# Fitting a minibinder to an acidic surface of an Emiliania huxleyi protein

The surface covered by this binder was a largely helical patch on a helicase-associated domain-containing protein from Emiliania huxleyi. One target helix supplied most of it, with negatively charged glutamates set around a small cluster of alanines, and the end of another helix lay alongside.

Target sequence: RWASRQRMLRRTGALSDSMVDELDELGFVWDPLMHAWEQRLEELEAFAAENGHASPPVDYAQSPGLPAWVARQRVLHKRGELLSARREALEQLGFEFDPSSAKWEQ

The starting design was a helical minibinder of 84 residues: MSPAERRRAMARRVIPLRLLRLRPFIDEESRRIVDETLEALRRGAPDEEIERLLDELAEAAAGNASAHAKVRRYARLFKRVVHQ

Here is the predicted structure of the unmutated complex.
Amino acid sequence: RWASRQRMLRRTGALSDSMVDELDELGFVWDPLMHAWEQRLEELEAFAAENGHASPPVDYAQSPGLPAWVARQRVLHKRGELLSARREALEQLGFEFDPSSAKWEQ
Amino acid sequence: MSPAERRRAMARRVIPLRLLRLRPFIDEESRRIVDETLEALRRGAPDEEIERLLDELAEAAAGNASAHAKVRRYARLFKRVVHQ
Repeated sequence: RWASRQRMLRRTGALSDSMVDELDELGFVWDPLMHAWEQRLEELEAFAAENGHASPPVDYAQSPGLPAWVARQRVLHKRGELLSARREALEQLGFEFDPSSAKWEQ
Repeated sequence: MSPAERRRAMARRVIPLRLLRLRPFIDEESRRIVDETLEALRRGAPDEEIERLLDELAEAAAGNASAHAKVRRYARLFKRVVHQ
């Protein structure tokens, strides 16, 4: 499939910088699973920078799916199913895997 | 710590994470500016220096539309947070 070939070519360094830029401008998703997860991470980072913490409210209109995504990361972590690279990325942000501690401090 | 100080601290924590994720996909000139920005953050440089470095990075990355767009978003976020 053409899209999978372009992703492989980028990973091996066989795509020129201009072709990578052109595909980006056309909206090509280089790693659909990683890109979707990275998009949510960037939404959380923006929330955190704007609000000083990484726990969006359930009615967060700017990114309506973000609170559910956050809750899912906590569930996966509790079950031991959160990929280590993803856990590390959230830890670097100061993400609270157990928000009950934060509630008690209020 | 005030809410504004907490937001500023978080923005200064988020920027290097985003720059490190971007670094493998940009040219040598842009990487030099990323490294310069990371060092400035490490030494506690003023917000104005970080803003200038992010603007310089966006300009250096202008030939890479994806990187340019991302850096412009990072710069706008940083400016919005530290000026409010």

The structures were computed rather than measured, as was every verdict on whether a mutation helped, harmed or left binding alone.

In the starting model, the binder's first helix ran across the patch, from Arg6 and Arg7 near target Gly52 to Arg18 and Arg21 at target Glu45. Its fourth helix brought Leu77, Arg80 and Val81 to the area around target Ala49 and Glu50. Each trial made one mutation in the baseline, meaning the best binder design up to that point.

## Trial 1: Leucine in place of Arg21

Leucine in place of Arg21 was predicted to weaken binding greatly. The arginine, on the first helix, had formed a salt bridge with target Glu45, and without it the binder could not be placed reliably. A short, nonpolar side chain probably had little to offer among these carboxylates, and Arg21 stayed.

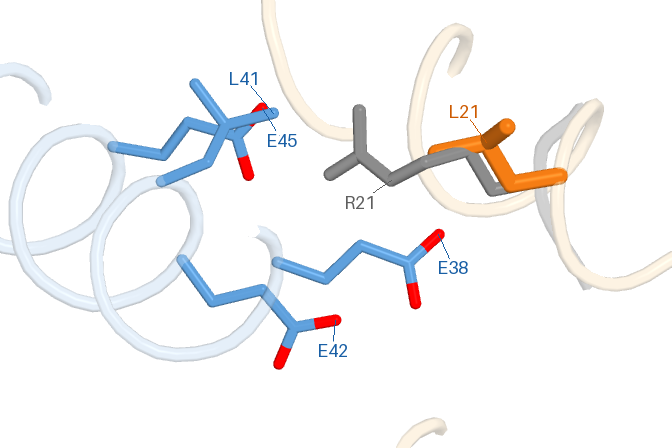
Leucine (new, orange) in place of binder Arg21 (old, gray), overlaid on the earlier pose, with target Glu38, Leu41, Glu42 and Glu45 in blue. Here and below, any dashes link polar atoms that lie close in one sampled model; the description keeps to bonds found in a majority of the models.

## Trial 2: Leucine in place of Val81

With leucine in place of Val81, the design was predicted to bind far more weakly and was set aside. Valine had rested against target Ala49 and Glu50 from the fourth helix, whereas the variant had no well-defined position on the target. Both residues are hydrophobic, so the difficulty was probably size or shape.

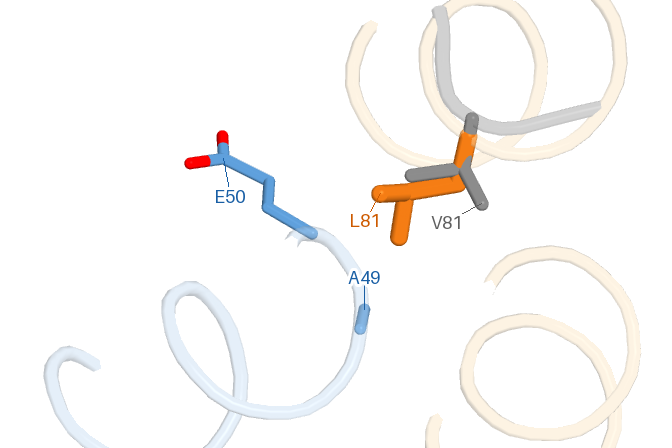
Leucine in place of binder Val81, overlaid on the earlier pose, with target Ala49 and Glu50.

## Trial 3: Valine in place of Arg13

Valine in place of Arg13 was predicted to be severely damaging and was not kept. Arginine had reached from the first helix to hydrogen-bond with the backbone of target Gln92. Valine's side chain can donate no such bond, which may explain why no dependable complex emerged.

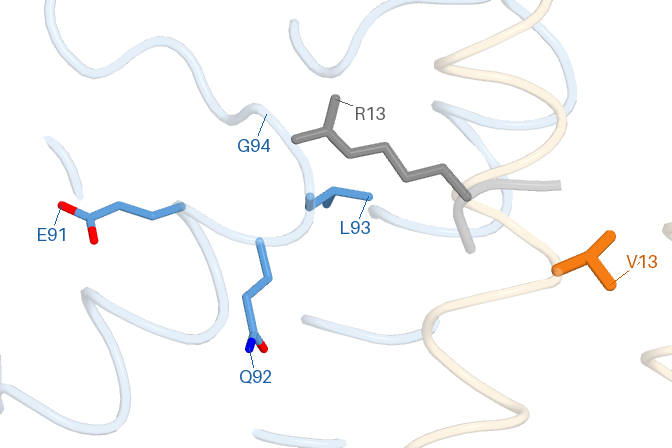
Valine in place of binder Arg13, overlaid on the earlier pose, with target Glu91 through Gly94.

## Trial 4: Methionine in place of Arg80

A large loss of predicted binding followed from methionine in place of Arg80, so the baseline stood. This fourth-helix arginine had paired with target Glu50, and the variant's placement was uncertain. Methionine is also long and flexible, which suggested that reach alone could not replace the charged group.

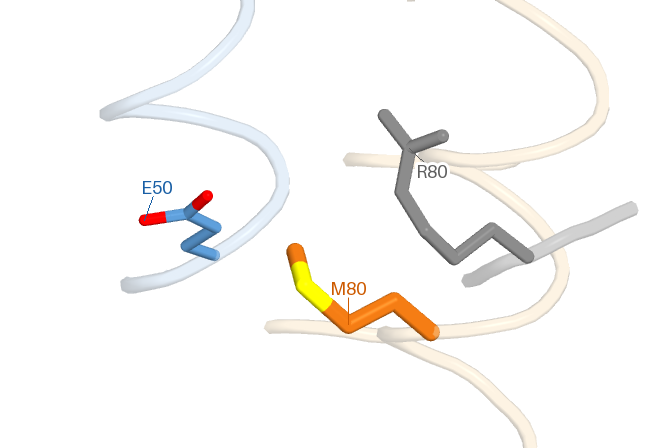
Methionine in place of binder Arg80, with target Glu50.

## Trial 5: Glutamate in place of Arg80

Glutamate in place of Arg80 was predicted to weaken binding, and arginine was retained. The mutation put a negative charge where the partner of target Glu50 had been, and again the docking was unresolved. Losing the salt bridge could account for both results here, but the contacts did not explain why charge reversal cost less than methionine.

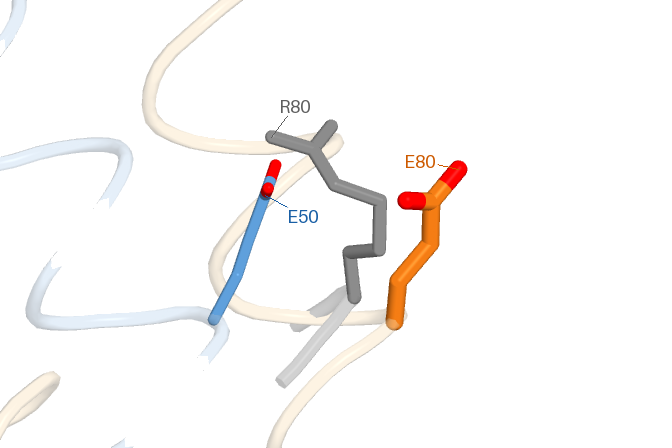
Glutamate in place of binder Arg80, with target Glu50.

## Trial 6: Tryptophan in place of Phe25

Tryptophan in place of Phe25 was predicted to be tolerated, with binding about the same. Neither aromatic side chain made a persistent contact with the target from this loop, so the larger ring apparently had little to add or disturb. The baseline kept phenylalanine.

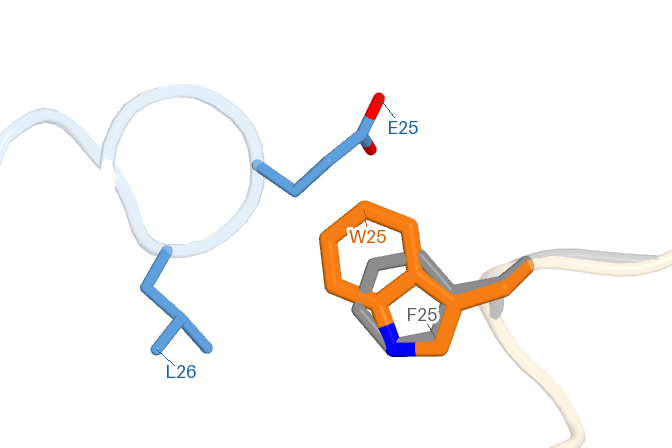
Tryptophan in place of binder Phe25, with the old binder overlaid on the new pose and target Glu25 and Leu26 shown.

## Trial 7: Phenylalanine in place of Leu77

The variant with phenylalanine in place of Leu77 was predicted to bind much more weakly and was dropped. Leucine, on the fourth helix, had covered target Ala46, Ala49 and Glu50, and no convincing arrangement was found with the ring. Alanines let helices approach closely, and there may have been no room for a rigid aromatic group.

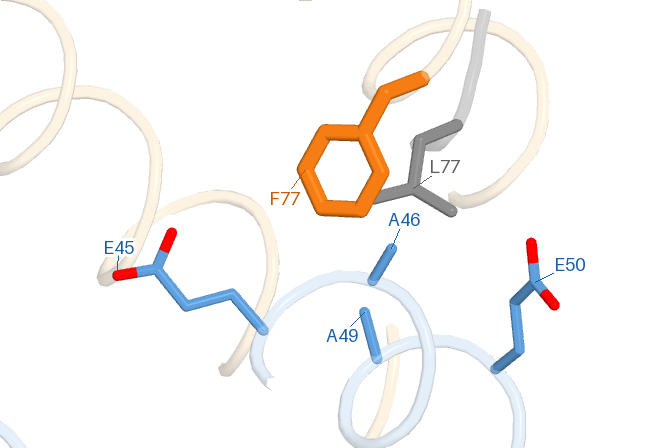
Phenylalanine in place of binder Leu77, with target Glu45, Ala46, Ala49 and Glu50.

## Trial 8: Arginine in place of Lys70

Arginine in place of Lys70 was predicted to strengthen binding. From the fourth helix, lysine had only grazed target Glu42, whereas arginine formed a salt bridge with it. The charge was unchanged, so the gain probably came from arginine's longer reach and its flat guanidinium group, which pairs well with a carboxylate. This design became the baseline.

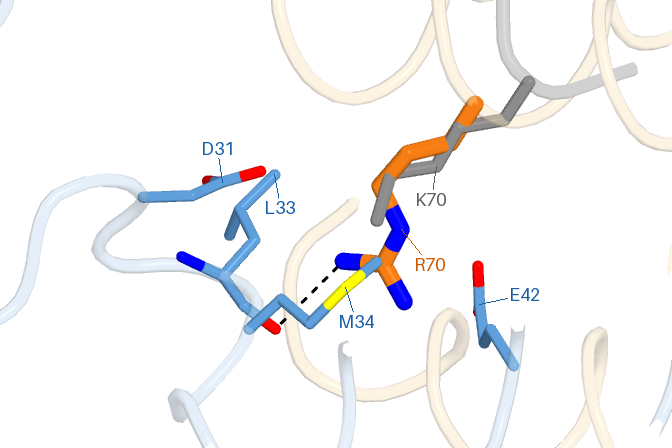
Arginine in place of binder Lys70, with target Asp31, Leu33, Met34 and Glu42.

## Trial 9: Histidine in place of Arg70

Histidine in place of Arg70 was predicted to be damaging. The salt bridge to target Glu42 dwindled to a marginal contact, and binder Tyr74 lost its hydrogen bond to the same glutamate, although binder Met10 gained contact with target Gly52. Shorter and mostly uncharged, histidine was probably a poorer partner for the acid, and Arg70 remained.

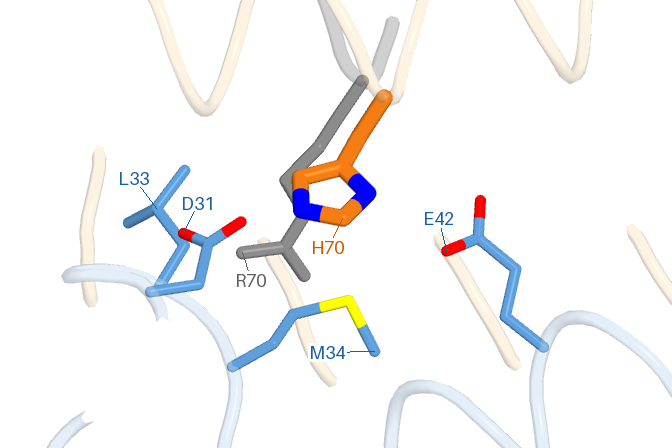
Histidine in place of binder Arg70, with target Asp31, Leu33, Met34 and Glu42.

## Trial 10: Alanine in place of Val14

Predicted binding fell sharply with alanine in place of Val14, and the mutation was discarded. Valine had lain against target Glu45 from the middle of the first helix, while the variant gave no trustworthy complex. A glutamate has a nonpolar stem as well as a charged tip, and alanine may have been too small to meet it.

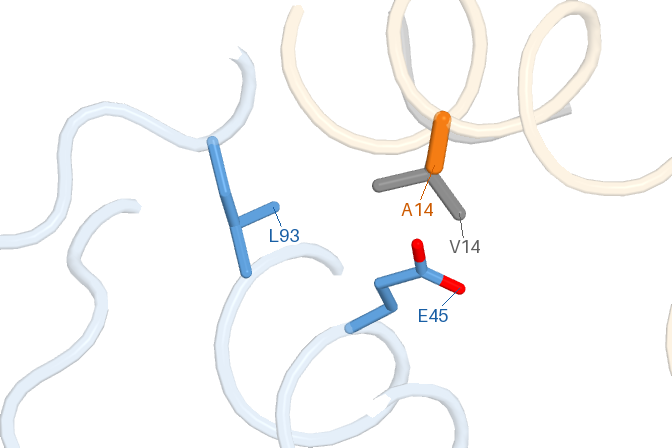
Alanine in place of binder Val14, overlaid on the earlier pose, with target Glu45 and Leu93.

## Trial 11: Leucine in place of Asn64

Leucine in place of Asn64 was predicted to be highly damaging and was not adopted. This loop asparagine had made no lasting contact with the target, yet the binder's position became uncertain without it. The contacts offered no explanation, though asparagine can support turns in ways that leucine cannot.

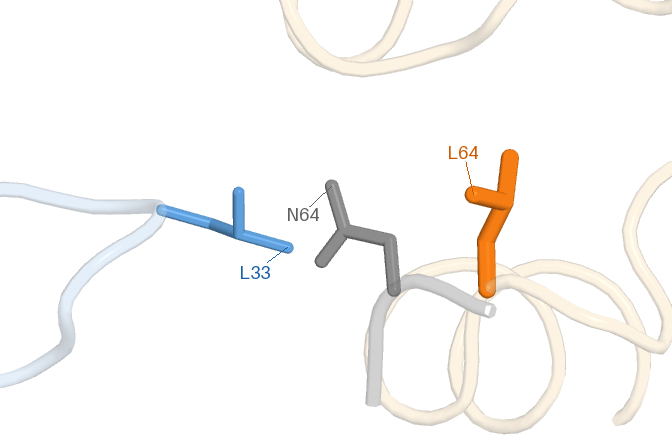
Leucine in place of binder Asn64, with target Leu33.

## Trial 12: Leucine in place of Ala11

With leucine in place of Ala11, the design was predicted to bind more weakly. Alanine, on the first helix, had just brushed target Ala49; leucine pressed against it, and the binder shifted. Binder Met10 exchanged target Ala49 for Gly52, binder Arg13 lost target Leu93, and binder Arg18 traded its hydrogen bond to the backbone of target Glu42 for simple packing. The added bulk seemed to displace its neighbours, and alanine was kept.

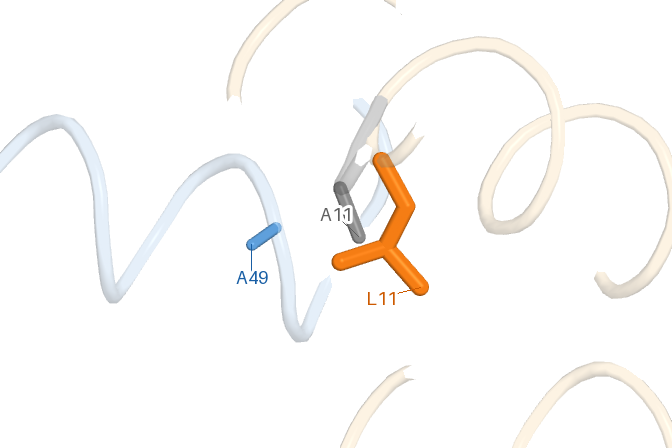
Leucine in place of binder Ala11, with target Ala49.

## Trial 13: Glycine in place of Arg18

Glycine in place of Arg18 was predicted to weaken binding severely, leaving the baseline unchanged. Arginine had lain along target Glu45, formed a salt bridge with it and hydrogen-bonded to the backbone of target Glu42. The variant could not be docked with any certainty. Glycine removed the whole side chain and may also have loosened the first helix.

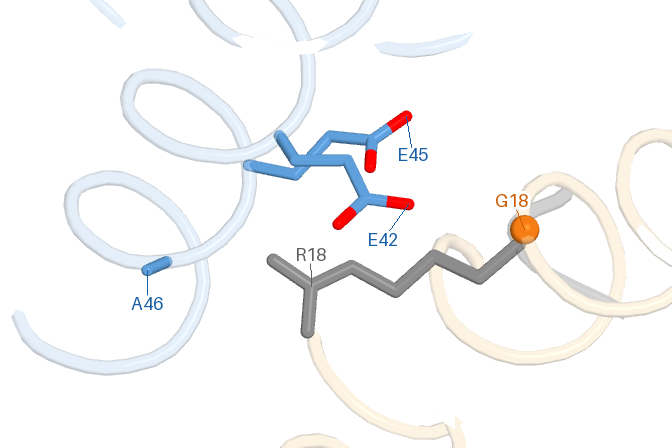
Glycine in place of binder Arg18, overlaid on the earlier pose, with target Glu42, Glu45 and Ala46.

## Trial 14: Phenylalanine in place of Arg18

With phenylalanine in place of Arg18, the design was predicted to bind far more tightly, and it became the baseline, with Arg70 carried along. The ring gave up arginine's polar bonds and only skimmed target Glu42 and Glu45. Binder Tyr74 moved its hydrogen bond from target Glu42 to Glu45, and binder Arg13 lost contact with target Leu93.

These changes did not readily explain so large a gain. Phenylalanine may have eased crowding among the binder's positive charges while keeping the bulk and helical support that glycine lacked.

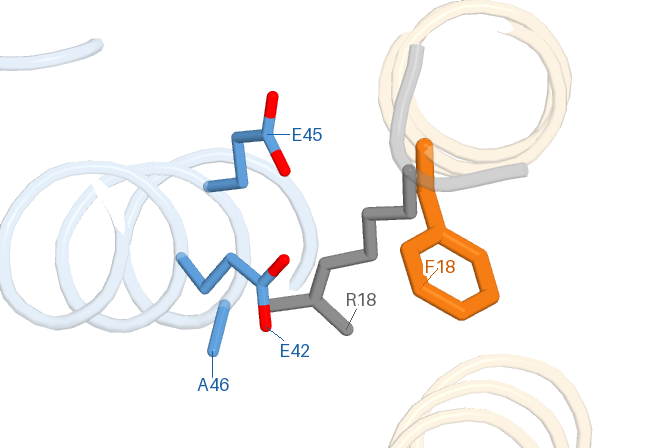
Phenylalanine in place of binder Arg18, with target Glu42, Glu45 and Ala46.

## Trial 15: Arginine in place of Phe25

Arginine in place of Phe25 was predicted to leave binding essentially unchanged and was not carried forward. It formed a salt bridge with target Glu38 where phenylalanine had lacked a regular partner. An ion pair on a peripheral loop may only just repay the cost of shedding water and ordering the side chain.

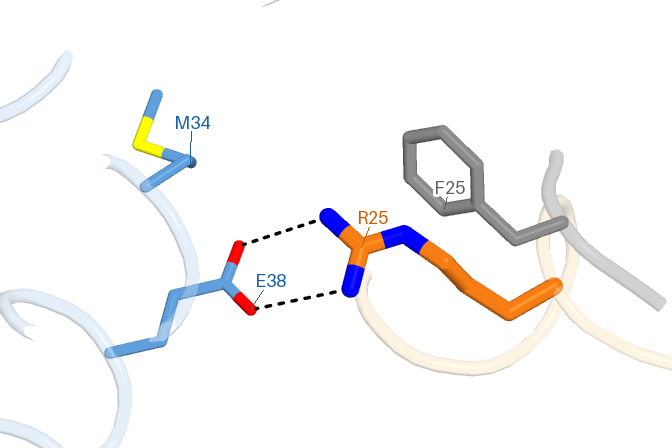
Arginine in place of binder Phe25, with target Met34 and Glu38.

## Trial 16: Tyrosine in place of Ala69

Tyrosine in place of Ala69 was predicted to be neutral. Neither residue engaged the target consistently from this spot on the fourth helix, which suggested that the ring found room outside the interface. Alanine stayed in the baseline.

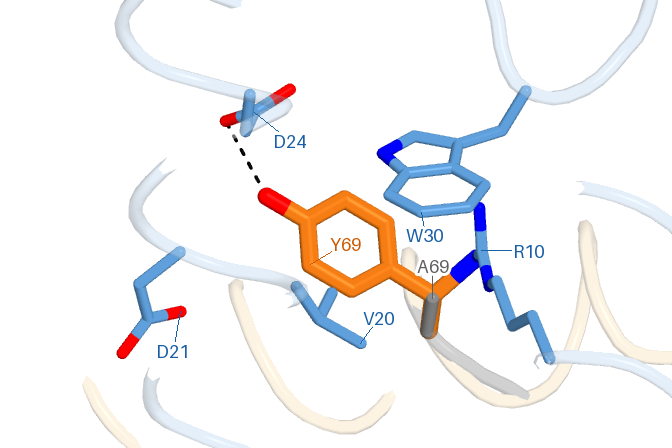
Tyrosine in place of binder Ala69, with the old binder overlaid on the new pose and target Arg10, Val20, Asp21, Asp24 and Trp30 shown.

## Trial 17: Tyrosine in place of Arg7

Much weaker binding was predicted for tyrosine in place of Arg7, so arginine remained. Near the start of the first helix, it had leaned on target Glu50 and Asn51, and the variant had no clear binding mode. A flexible, positive side chain probably suited this polar helix end better than a stiff ring.

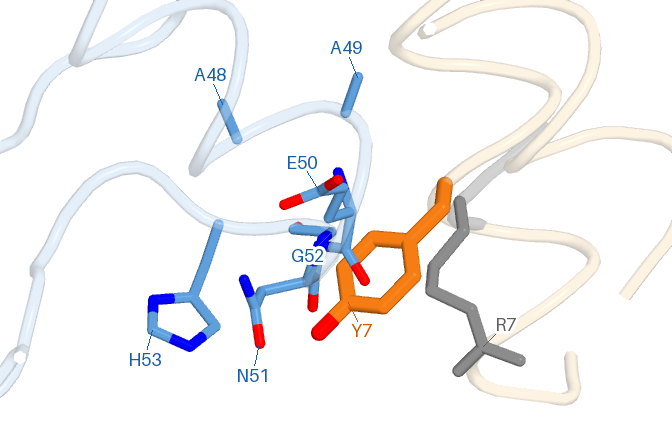
Tyrosine in place of binder Arg7, overlaid on the earlier pose, with target Ala48 through His53.

## Trial 18: Glutamate in place of Arg70

Glutamate in place of Arg70 was predicted to be very damaging and was rejected. It removed the salt bridge to target Glu42, and no reliable complex was obtained. Repulsion between the acids was a likely cause, consistent with the preference for arginine over lysine and histidine here.

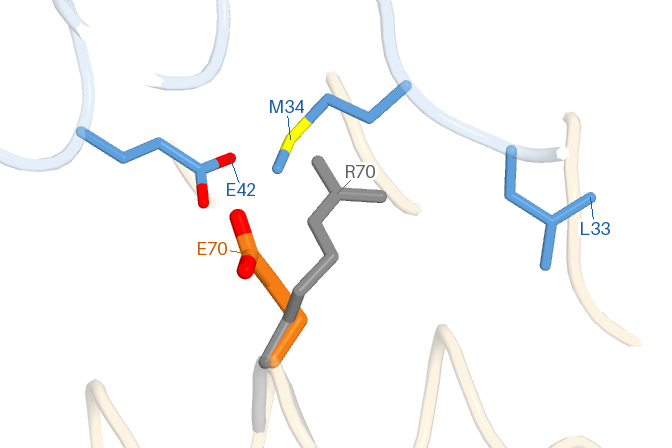
Glutamate in place of binder Arg70, overlaid on the earlier pose, with target Leu33, Met34 and Glu42.

## Trial 19: Leucine in place of Met10

Leucine in place of Met10 was predicted to weaken binding and was not kept. Leucine preserved the contacts with target Ala48 and Ala49 and added Gly52, while binder Arg7 met target Ala49 and binder Phe18 settled onto target Glu42 and Glu45. However, binder Leu17 left target Gln92, binder Arg21 left target Leu41, and binder Arg70 lost its salt bridge to target Glu42. The branched side chain may have reseated the first helix, gaining packing at the expense of more useful interactions.

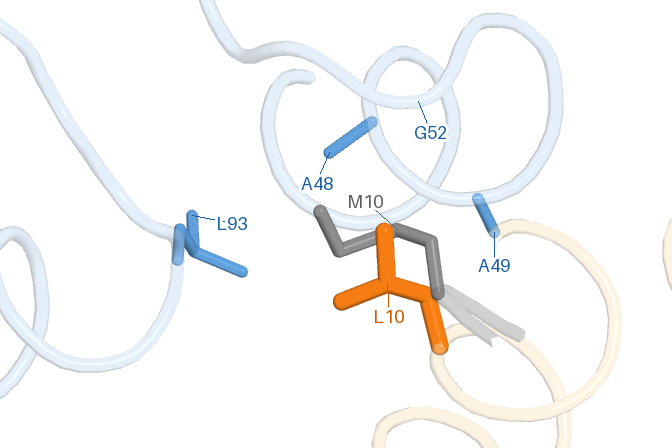
Leucine in place of binder Met10, with target Ala48, Ala49, Gly52 and Leu93.

## The final design

The best design came from trial 14, with arginine in place of Lys70 and phenylalanine in place of Arg18. It was predicted to bind far more tightly than the starting design, and its interface was modelled with confidence.

Final sequence: MSPAERRRAMARRVIPLFLLRLRPFIDEESRRIVDETLEALRRGAPDEEIERLLDELAEAAAGNASAHARVRRYARLFKRVVHQ

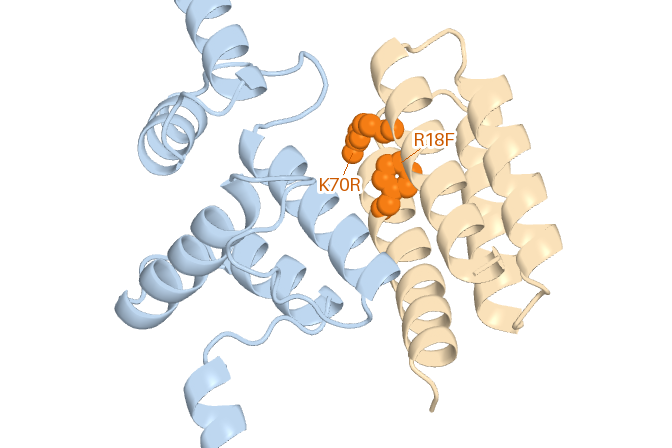
The whole final complex, with the target in pale blue, the binder in pale orange, and binder Phe18 and Arg70 as orange spheres.

## What this target wants from a binder

The predictions favored a close hydrophobic fit over the target's alanines, surrounded by arginines. Binder Met10, Leu77 and Val81 covered the alanine patch, with binder Val14 against target Glu45 and binder Leu17 against target Gln92. Shape appeared to matter as much as hydrophobicity: enlarging position 11, 77 or 81, shrinking 14 or branching 10 all weakened predicted binding.

Around that core, the predictions favored arginine at binder position 21 for target Glu42 and Glu45, at 70 for target Glu42, at 80 for target Glu50, at 7 for target Glu50 and Asn51, and at 13 for the backbone of target Gln92. Binder Arg73 and Tyr74 also engaged the glutamates, but neither was mutated. Position 18 was the exception, where an aromatic ring was strongly preferred to a salt-bridging arginine.

The predictions argued against neutral or acidic replacements for the favored arginines, against glycine at 18 and against leucine at loop position 64. Binder positions 25 and 69 accepted the changes tried without benefit, even when one added a salt bridge, so a new contact was not in itself a sign of tighter predicted binding.